# Substitutions in an antibody Fv against a DUF3467 protein

The starting design is an antibody Fv modelled against a DUF3467 domain-containing protein from Paucidesulfovibrio, possibly just one domain of it. All structures here are computed, and every verdict on binding comes from prediction rather than measurement.

Target: MGKQAVDQKGNALHIQADPELEYQYYDIFNVYVGAEEVVLELGNRHRSDPATGVVHQRVVLSPGTARRLVRTLGQGLETMEKKIRSALDEAGKYPTN

Starting design: VH: QVQLQESGAEVMKPGASVKISCKATGYTSTYEAFEWMKQRPGGGLEYIGEIIQKTGKIYYNEKFKGKATFTADTSSNTAYMQLSSLTSEDSAVYYCARWENLRSYWGQGTTLTVSS VL: DIELTQSPATLSVTPGDSVSLSCRASQSVDRRLHWYQQKSHEPPRLLIKYASQRSSGIPSRFSGSGSGTDFTLSINSVETEDFGMYFCGQDDDLPLTFGGGTKLEIK

In silico complex, binder last:
């Protein structure tokens, strides 16, 4: 079960997306935090220069929205880590040697 | 939108040298490279190397060091690959390519035939 | 050099069939594995970038999956224009390398 999306006030939302909306994979980021705005720069490591990252997307959030995003990401990752640990523990209980 | 136009097909004798060009039109970023690939008939793709024209930074695949030499002309947005000391093993289609804004653009290919 | 091994070498199918093509890397490339289609006498065309993301204009019948060393390209309900060669390529480490290809041909 995924997390429910919420607005700035915490109200639950129903999410819609155009079927044509493409997913993008990013493996680098940079973050600027100010009093009025948080900017996420997302991108990818350069194909041939490993010391270079190429920014492909800039996302602007309010500080409040950014704080909620961090919390939601943290909770989701913790849940996924617990699932992995449980699967490994079950494998250890019933060795396949 | 980027388009890459390569120079035309070449027929060469063993021992000669050839220079293949790749002209880009449309927006090209300063940090992306002109990449070069070789494809023998019925074969797979081999990466020869690349050049970033803004900085002049070059990478050669070890297999092609001494065979391929890259140059570029920033004013015409054109990259060049010279192949030296040609043998029959150099007969192939040669592609230039660019990775721009998460898209892959390829030239039409340059067929090189080396025959005695 | 990172070796990419594609299998099978050839798939013979009838239009409408669904197929899966395999690409295996000699070491992890994370998600930096891309799929290309090449038709006769044409340059390669990017289909899938970063293992699972369709490139612009690619029909939804093409999908990709995998991470690390094992990758799959799936074509749901093959159409006549899909016949040709399919290559995987990695850009996690230099030199850039490609698989040997899978030929998709009409049965």
């Amino acid at each position: 079960m995924g997390k429910q999306a919420v607005d700035q006030k915490g109200n639950a939302l129903h999410i819609q997306a155009d079927p044509e909306l493409e997913y993008q994979y990013y493996d680098i980021f940079n973050v600027y935090v100010g009093a009025e705005e948080v900017v996420l720069e997302l991108g990818n490591r350069h194909r041939s220069d490993p010391a270079t990252g190429v920014v492909h997307q800039r996302v602007v959030l309010s500080p409040g929205t950014a704080r909620r995003l961090v919390r939601t990401l943290g909770q989701g990752l913790e849940t996924m880590e617990k699932k992995i640990r449980s699967a490994l523990d079950e494998a250890g209980k019933y060795p396949t040697n | 939108q980027v388009q890459l136009q390569e120079s035309g097909a070449e027929v060469m004798k063993p021992g000669a040298s050839v220079k293949i060009s790749c002209k880009a039109t449309g927006y090209t970023s300063t940090y992306e490279a002109f990449e070069w690939m070789k494809q023998r008939p019925g074969g797979g793709l081999e990466y020869i190397g690349e050049i970033i024209q803004k900085t002049g930074k070059i990478y050669y695949n070890e297999k092609f060091k001494g065979k391929a030499t890259f140059t570029a002309d920033t004013s015409s947005n054109t990259a060049y690959m010279q192949l030296s000391s040609l043998t029959s093993e150099d007969s192939a289609v040669y592609y230039c390519a660019r990775w721009e804004n998460l898209r892959s653009y390829w030239g039409q290919g340059t067929t090189l035939t080396v025959s005695s | 050099d990172i070796e990419l091994t594609q299998s099978p070498a050839t798939l013979s199918v009838t239009p409408g069939d669904s197929v899966s093509l395999s690409c295996r890397a000699s070491q992890s490339v994370d998600r930096r594995l891309h799929w290309y289609q090449q038709k006769s006498h044409e340059p390669p065309r990017l289909l899938i970038k970063y293992a699972s993301q369709r490139s612009s204009g690619i029909p939804s019948r093409f999908s990709g999956s995998g991470s690390g060393t094992d990758f799959t390209l799936s074509i749901n309900s093959v159409e006549t224009e899909d016949f040709g060669m399919y290559f995987c390529g990695q850009d996690d480490d230099l030199p850039l390398t490609f698989g040997g290809g899978t030929k998709l041909e009409i049965k």

Antibody residues are marked HC (heavy chain) or LC (light chain) and numbered sequentially along each chain. Unmarked residues belong to the target.

The Fv sits across target loops and neighbouring strands. R47 forms salt bridges with HC E35 and LC D91 and rests against HC W99. Nearby, R45 pairs with LC D92, D49 with HC K57, and D27 with LC R32, while LC CDR-L2 lies along Y23 to Y25. This design is the first lead, and each variant is built on and compared with the current lead.

## HC T55S + HC L102Q

What do two more polar side chains do in the heavy-chain loops?

The variant is predicted to bind better and becomes the current lead. HC L102, in CDR-H3, lay against H56. The glutamine instead meets Q24 and Y25 and hydrogen-bonds to N44 and the Y25 backbone. HC N101 takes over at H56, and HC R103 gains a salt bridge with E22, though CDR-L2 loses some packing. HC position 55, in CDR-H2, has no consistent contact either way. An amide plausibly suits this polar patch, but neither substitution is tested alone.

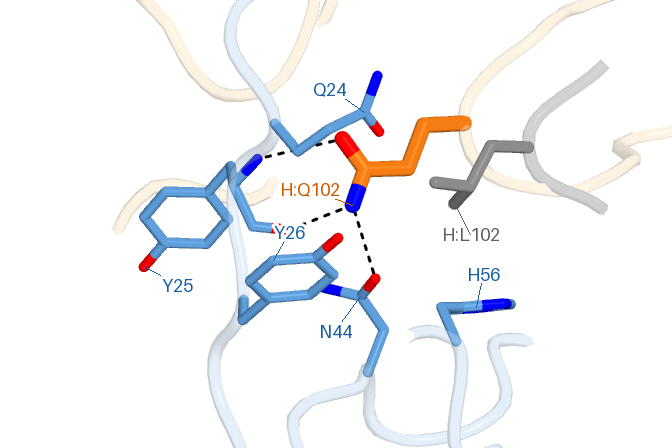
HC L102Q near target Q24, Y25, Y26, N44 and H56, with the old side chain gray, the new one orange and target residues blue. In every panel, a dashed line is a polar contact in that particular model; the text goes by what most predictions agree on, which may be fewer bonds.

## LC R32Y + LC K49Q

What happens when two light-chain positive charges are removed?

Predicted binding is worse, and no reliable bound arrangement emerges. In the lead, LC R32 of CDR-L1 pairs with D27 and hydrogen-bonds to the R45 backbone, despite the like charge. Framework residue LC K49 pairs with E22 and bonds to the Y23 backbone. Neutral replacements cannot form those salt bridges, a likely cost that cannot be divided between them.

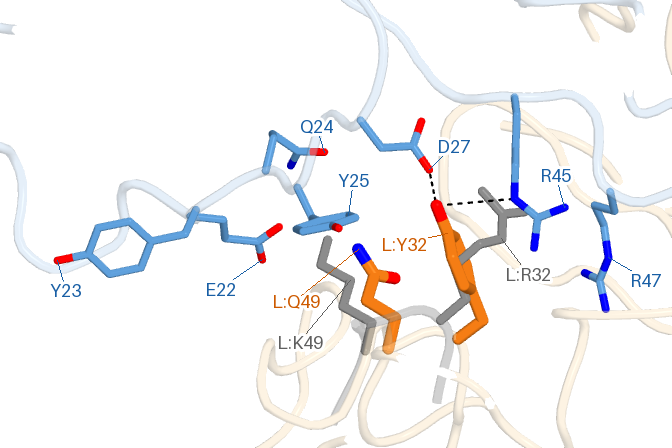
LC R32Y + LC K49Q with target E22, Y23, Q24, Y25, D27, R45 and R47.

## LC D92N

How does an amide compare with an acid beside R45?

The two are predicted to bind about equally, so the lead stays. This CDR-L3 residue keeps its backbone hydrogen bond to R45 and trades the salt bridge for a neutral hydrogen bond. The charge appears dispensable.

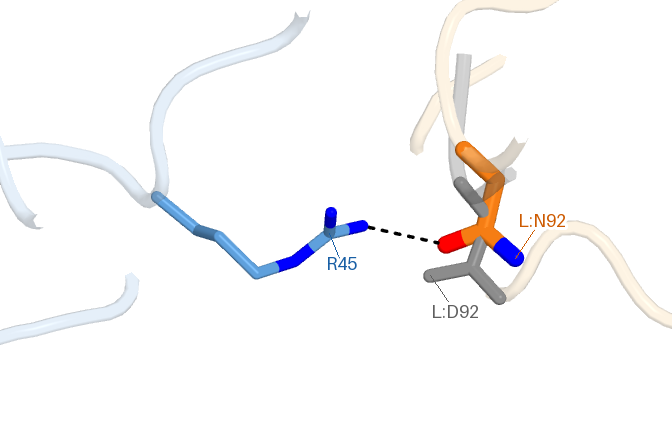
LC D92N beside target R45.

## HC Q102Y

What does an aromatic ring do at this CDR-H3 position?

The variant is predicted to bind worse. Tyrosine still touches Q24, bonds to N44 and now reaches H56, but glutamine's contacts with Y25, including the backbone hydrogen bond, disappear. HC N101 also loses hold of H56. The ring may be too bulky for this polar network.

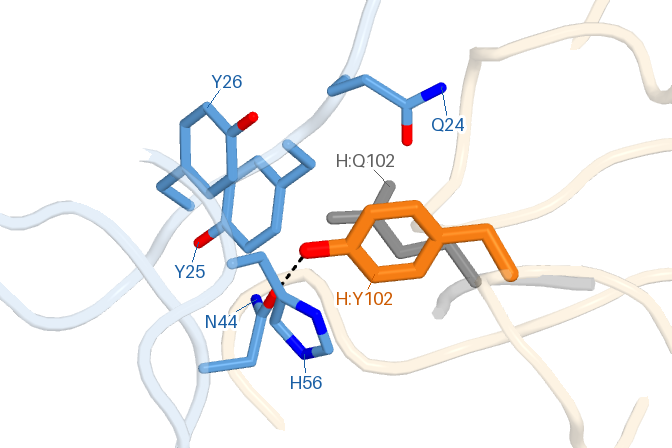
HC Q102Y among target Q24, Y25, Y26, N44 and H56.

## LC S56Y

Does side-chain size matter here in CDR-L2?

Predicted binding hardly moves. Both residues hydrogen-bond to E22 through their own backbone, which probably explains the indifference.

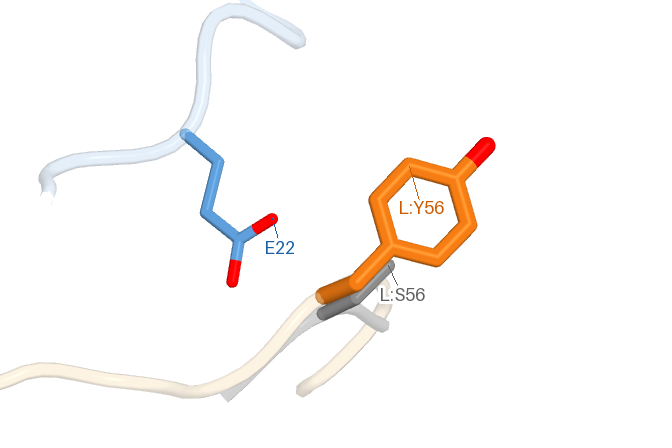
LC S56Y near target E22.

## HC E50Y + LC L96W

How do two large rings fare near R47 and S48?

This pair is predicted to bind worse, and its placement on the target is too uncertain to read contacts from. In the lead, HC E50 of CDR-H2 hydrogen-bonds to S48, and LC L96 of CDR-L3 grazes R47. Crowding is a reasonable guess, but either ring could be responsible.

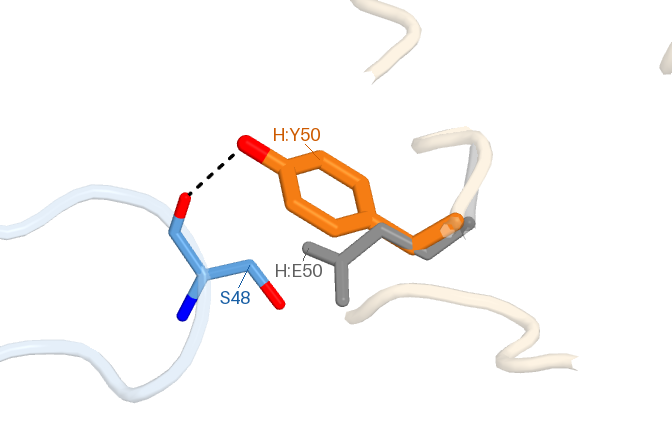
HC E50Y beside target S48.

## LC Y50K

What follows from putting lysine against Y25?

The prediction is for worse binding. In place of the CDR-L2 tyrosine, lysine still touches Y25 and even adds a hydrogen bond to N44. However, HC N101 loses H56, and HC Q102 loses its bond to the Y25 backbone. A flexible, charged chain may support this region less well than a flat ring.

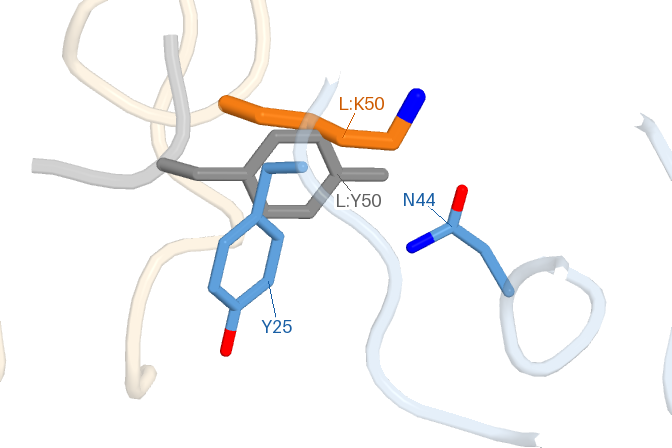
LC Y50K with target Y25 and N44.

## LC R54G

What if this CDR-L2 side chain is removed altogether?

The variant is predicted to bind much like the lead. The arginine only brushes E22 and glycine makes no lasting contact, so there seems little to lose.

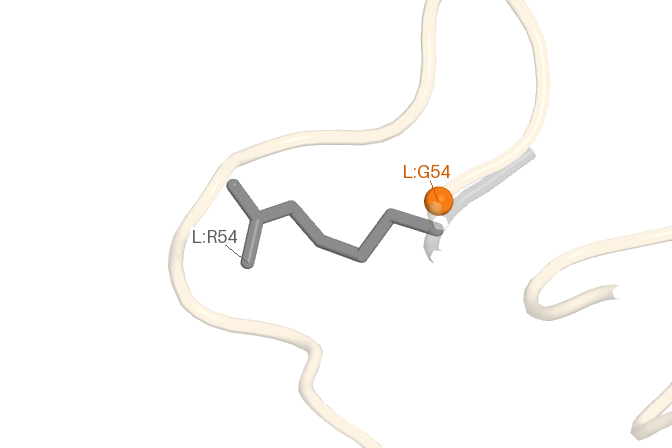
LC R54G, with no target residue close enough to draw.

## LC D91S + LC L96I

How does CDR-L3 respond to this pair beside R47?

Binding is predicted to be worse. Serine still touches R47 but lacks the aspartate's salt bridge, and LC R32 loses its bond to the R45 backbone. Isoleucine, like leucine, only skims R47. The missing charge is the likelier cause, although it is not isolated.

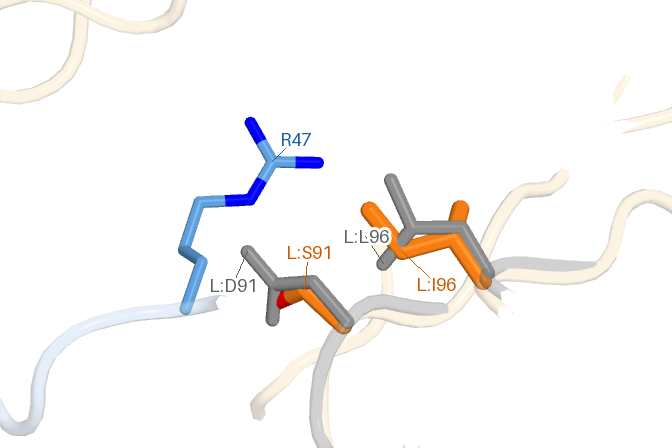
LC D91S + LC L96I around target R47.

## HC R103S

How much rides on the CDR-H3 salt bridge to E22?

Apparently little, as predicted binding stays about level. Serine has no stable target contact, and neighbouring contacts shift, with LC Q53 gaining a bond to the Q24 backbone. E22 still has LC K49 as a partner, which may cushion the loss.

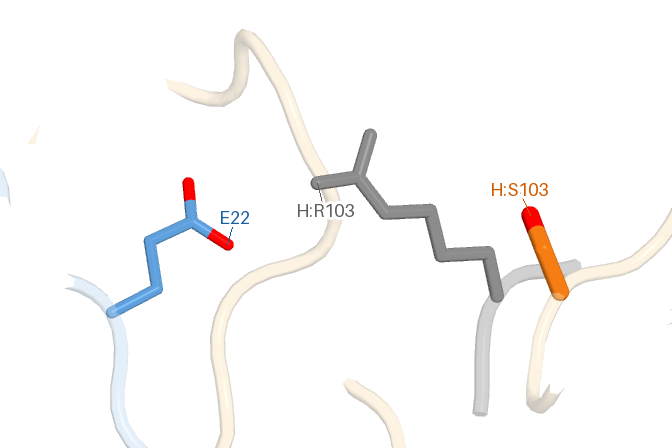
HC R103S near target E22.

## HC E50S

What does a small, neutral residue do opposite S48?

It is predicted to bind better, and this variant becomes the current lead. Serine keeps the hydrogen bond to S48, while new packing appears between HC I52 and H46, HC K57 and D49, and LC L94 and P50. A shorter side chain may let the target loop settle closer, and dropping a negative charge near D49 may also help. The need for room would fit the earlier result with tyrosine here.

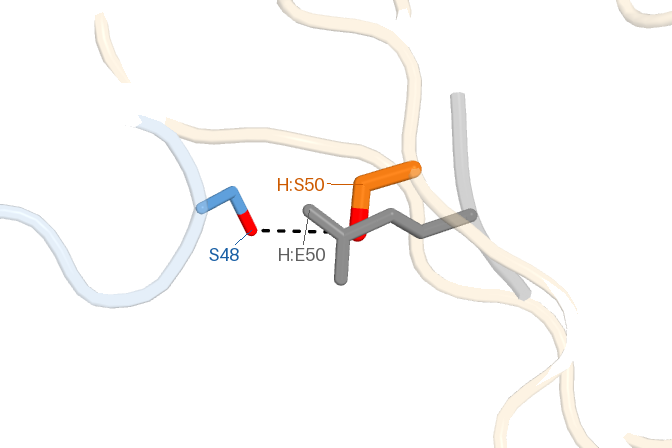
HC E50S next to target S48.

## LC Y50F + LC D92S

What comes of trimming a hydroxyl at one site and an acid at another?

No clear change in binding is predicted, and neither substitution is kept. Phenylalanine lies against Y25 as tyrosine did. Serine retains the backbone bond to R45 without the salt bridge, while LC R32 stops packing against R45. This agrees with LC D92N and suggests that the ring is what counts at LC position 50.

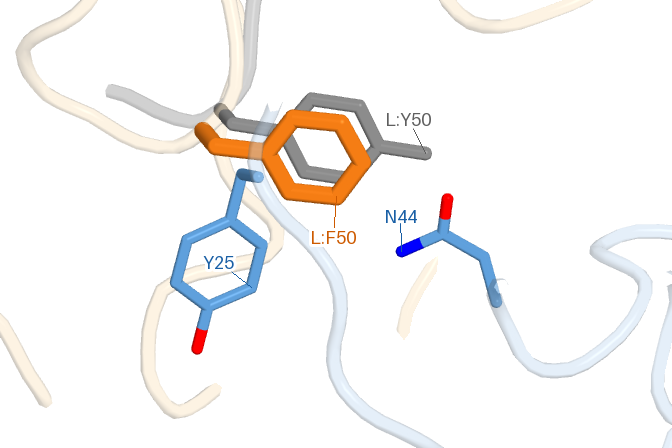
LC Y50F with target Y25 and N44.

## LC S52A

Does this CDR-L2 hydroxyl play a part?

The variant is predicted to bind about as well as the lead. Neither serine nor alanine engages the target consistently, so the interface has little to respond to.

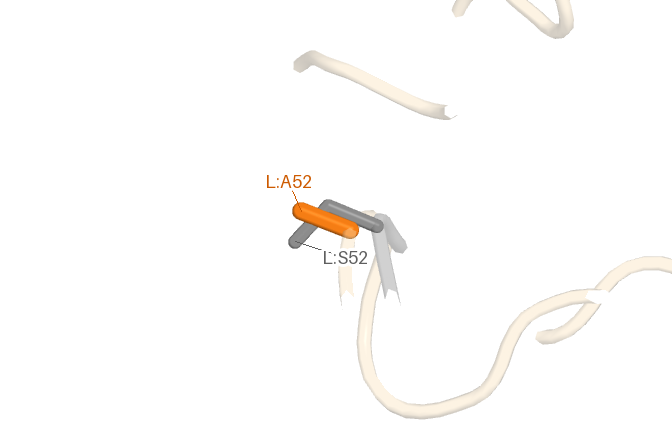
LC S52A, with no target residue near enough to show.

## HC N101D

What does a negative charge do next to H56?

Predicted binding is essentially unchanged. The similarly shaped aspartate preserves this CDR-H3 residue's hydrogen bond to H56, although the packing against it is lost. Either polar group seems adequate.

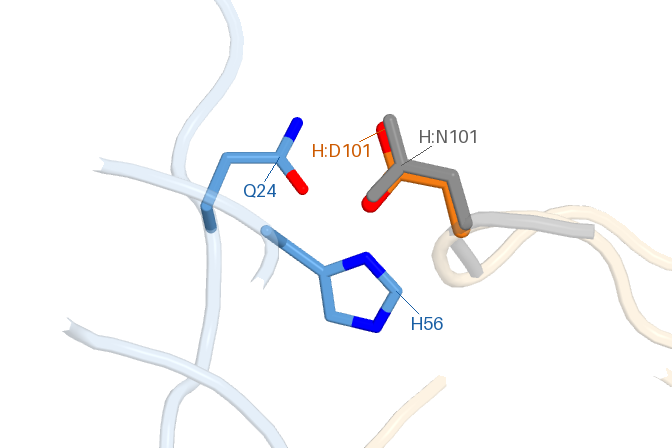
HC N101D near target Q24 and H56.

## LC Y50I

How does a branched hydrophobic side chain compare with the ring?

Isoleucine is predicted to bind worse. It still touches Y25, so the contacts alone do not explain the drop. Taken with lysine and phenylalanine, the result points to a preference for an aromatic face.

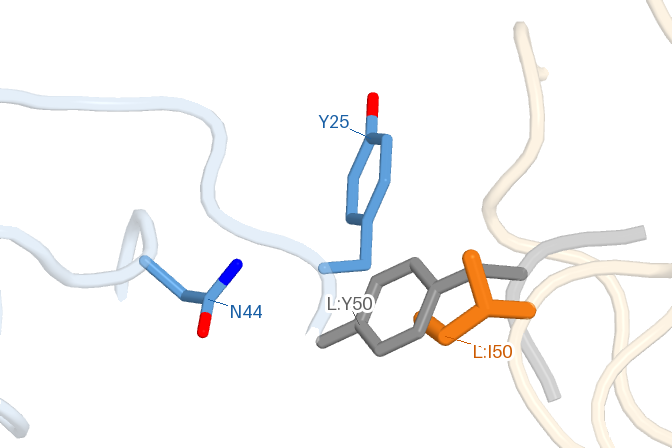
LC Y50I beside target Y25 and N44.

## LC Q53Y

What happens when a tyrosine faces Y23?

The variant is predicted to bind better and takes over as the current lead. Both glutamine and tyrosine rest against Y23 from CDR-L2, but the ring probably offers a broader, better-matched surface. LC Y50 also gains a hydrogen bond to N44, while HC N101 loses its bond to H56.

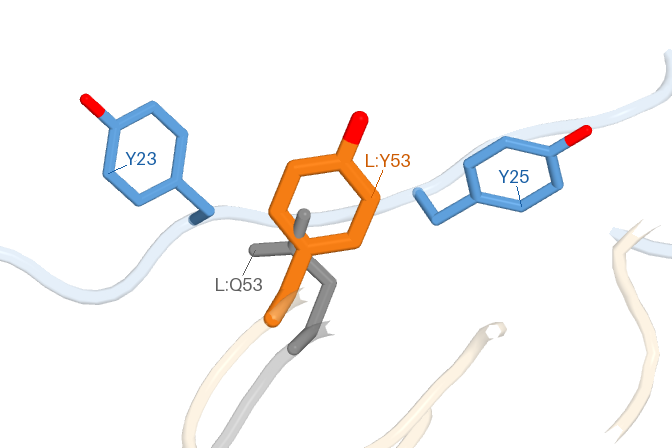
LC Q53Y with target Y23 and Y25.

## HC R103K

Does the kind of positive charge opposite E22 matter?

Lysine leaves predicted binding about the same, and the arginine stays. Both form the salt bridge with E22. Since serine was tolerated too, this position looks permissive.

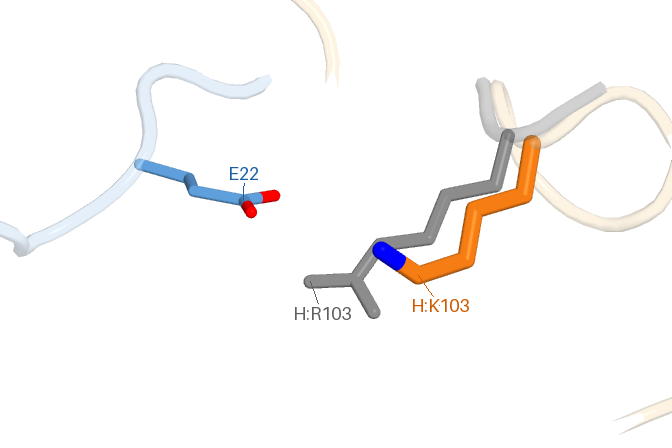
HC R103K beside target E22.

## The final design

The best design carries HC E50S + HC T55S + HC L102Q + LC Q53Y. It is predicted to bind far better than the starting design, with moderate confidence in the modelled interface.

Final design: VH: QVQLQESGAEVMKPGASVKISCKATGYTSTYEAFEWMKQRPGGGLEYIGSIIQKSGKIYYNEKFKGKATFTADTSSNTAYMQLSSLTSEDSAVYYCARWENQRSYWGQGTTLTVSS VL: DIELTQSPATLSVTPGDSVSLSCRASQSVDRRLHWYQQKSHEPPRLLIKYASYRSSGIPSRFSGSGSGTDFTLSINSVETEDFGMYFCGQDDDLPLTFGGGTKLEIK

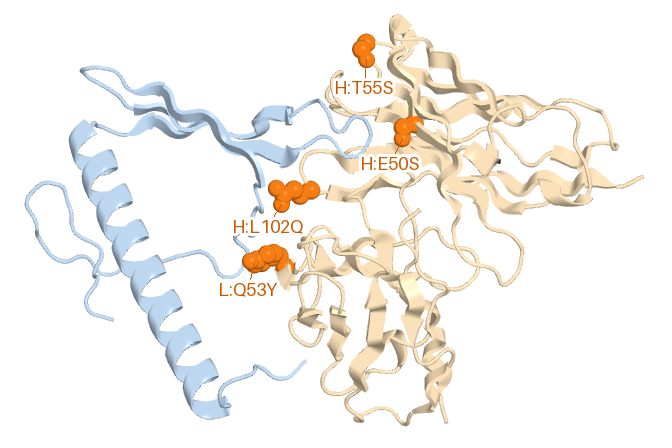
The whole final complex, with the target pale blue, the binder pale orange and side chains that differ from the start as orange spheres.

## What this target wants from a binder

The predictions favor aromatic side chains against the target's tyrosines, at LC position 50 for Y25 and LC position 53 for Y23. They also favor compact polar partners: glutamine at HC position 102 for N44 and the Y25 backbone, and serine at HC position 50 for S48.

Complementary charges appear worth keeping. R47 sits among HC E35, LC D91 and HC W99, while D27 meets LC R32, E22 meets LC K49 and D49 meets HC K57. The evidence is weaker here, because these residues were changed only in pairs or not at all. The salt bridges from LC D92 and HC R103 look optional, and LC positions 52, 54 and 56 tolerate the substitutions tried.

The predictions argue against lysine or isoleucine at LC position 50, tyrosine at HC position 102, paired large rings near R47 and S48, and removing the charges of LC R32 and LC K49 together.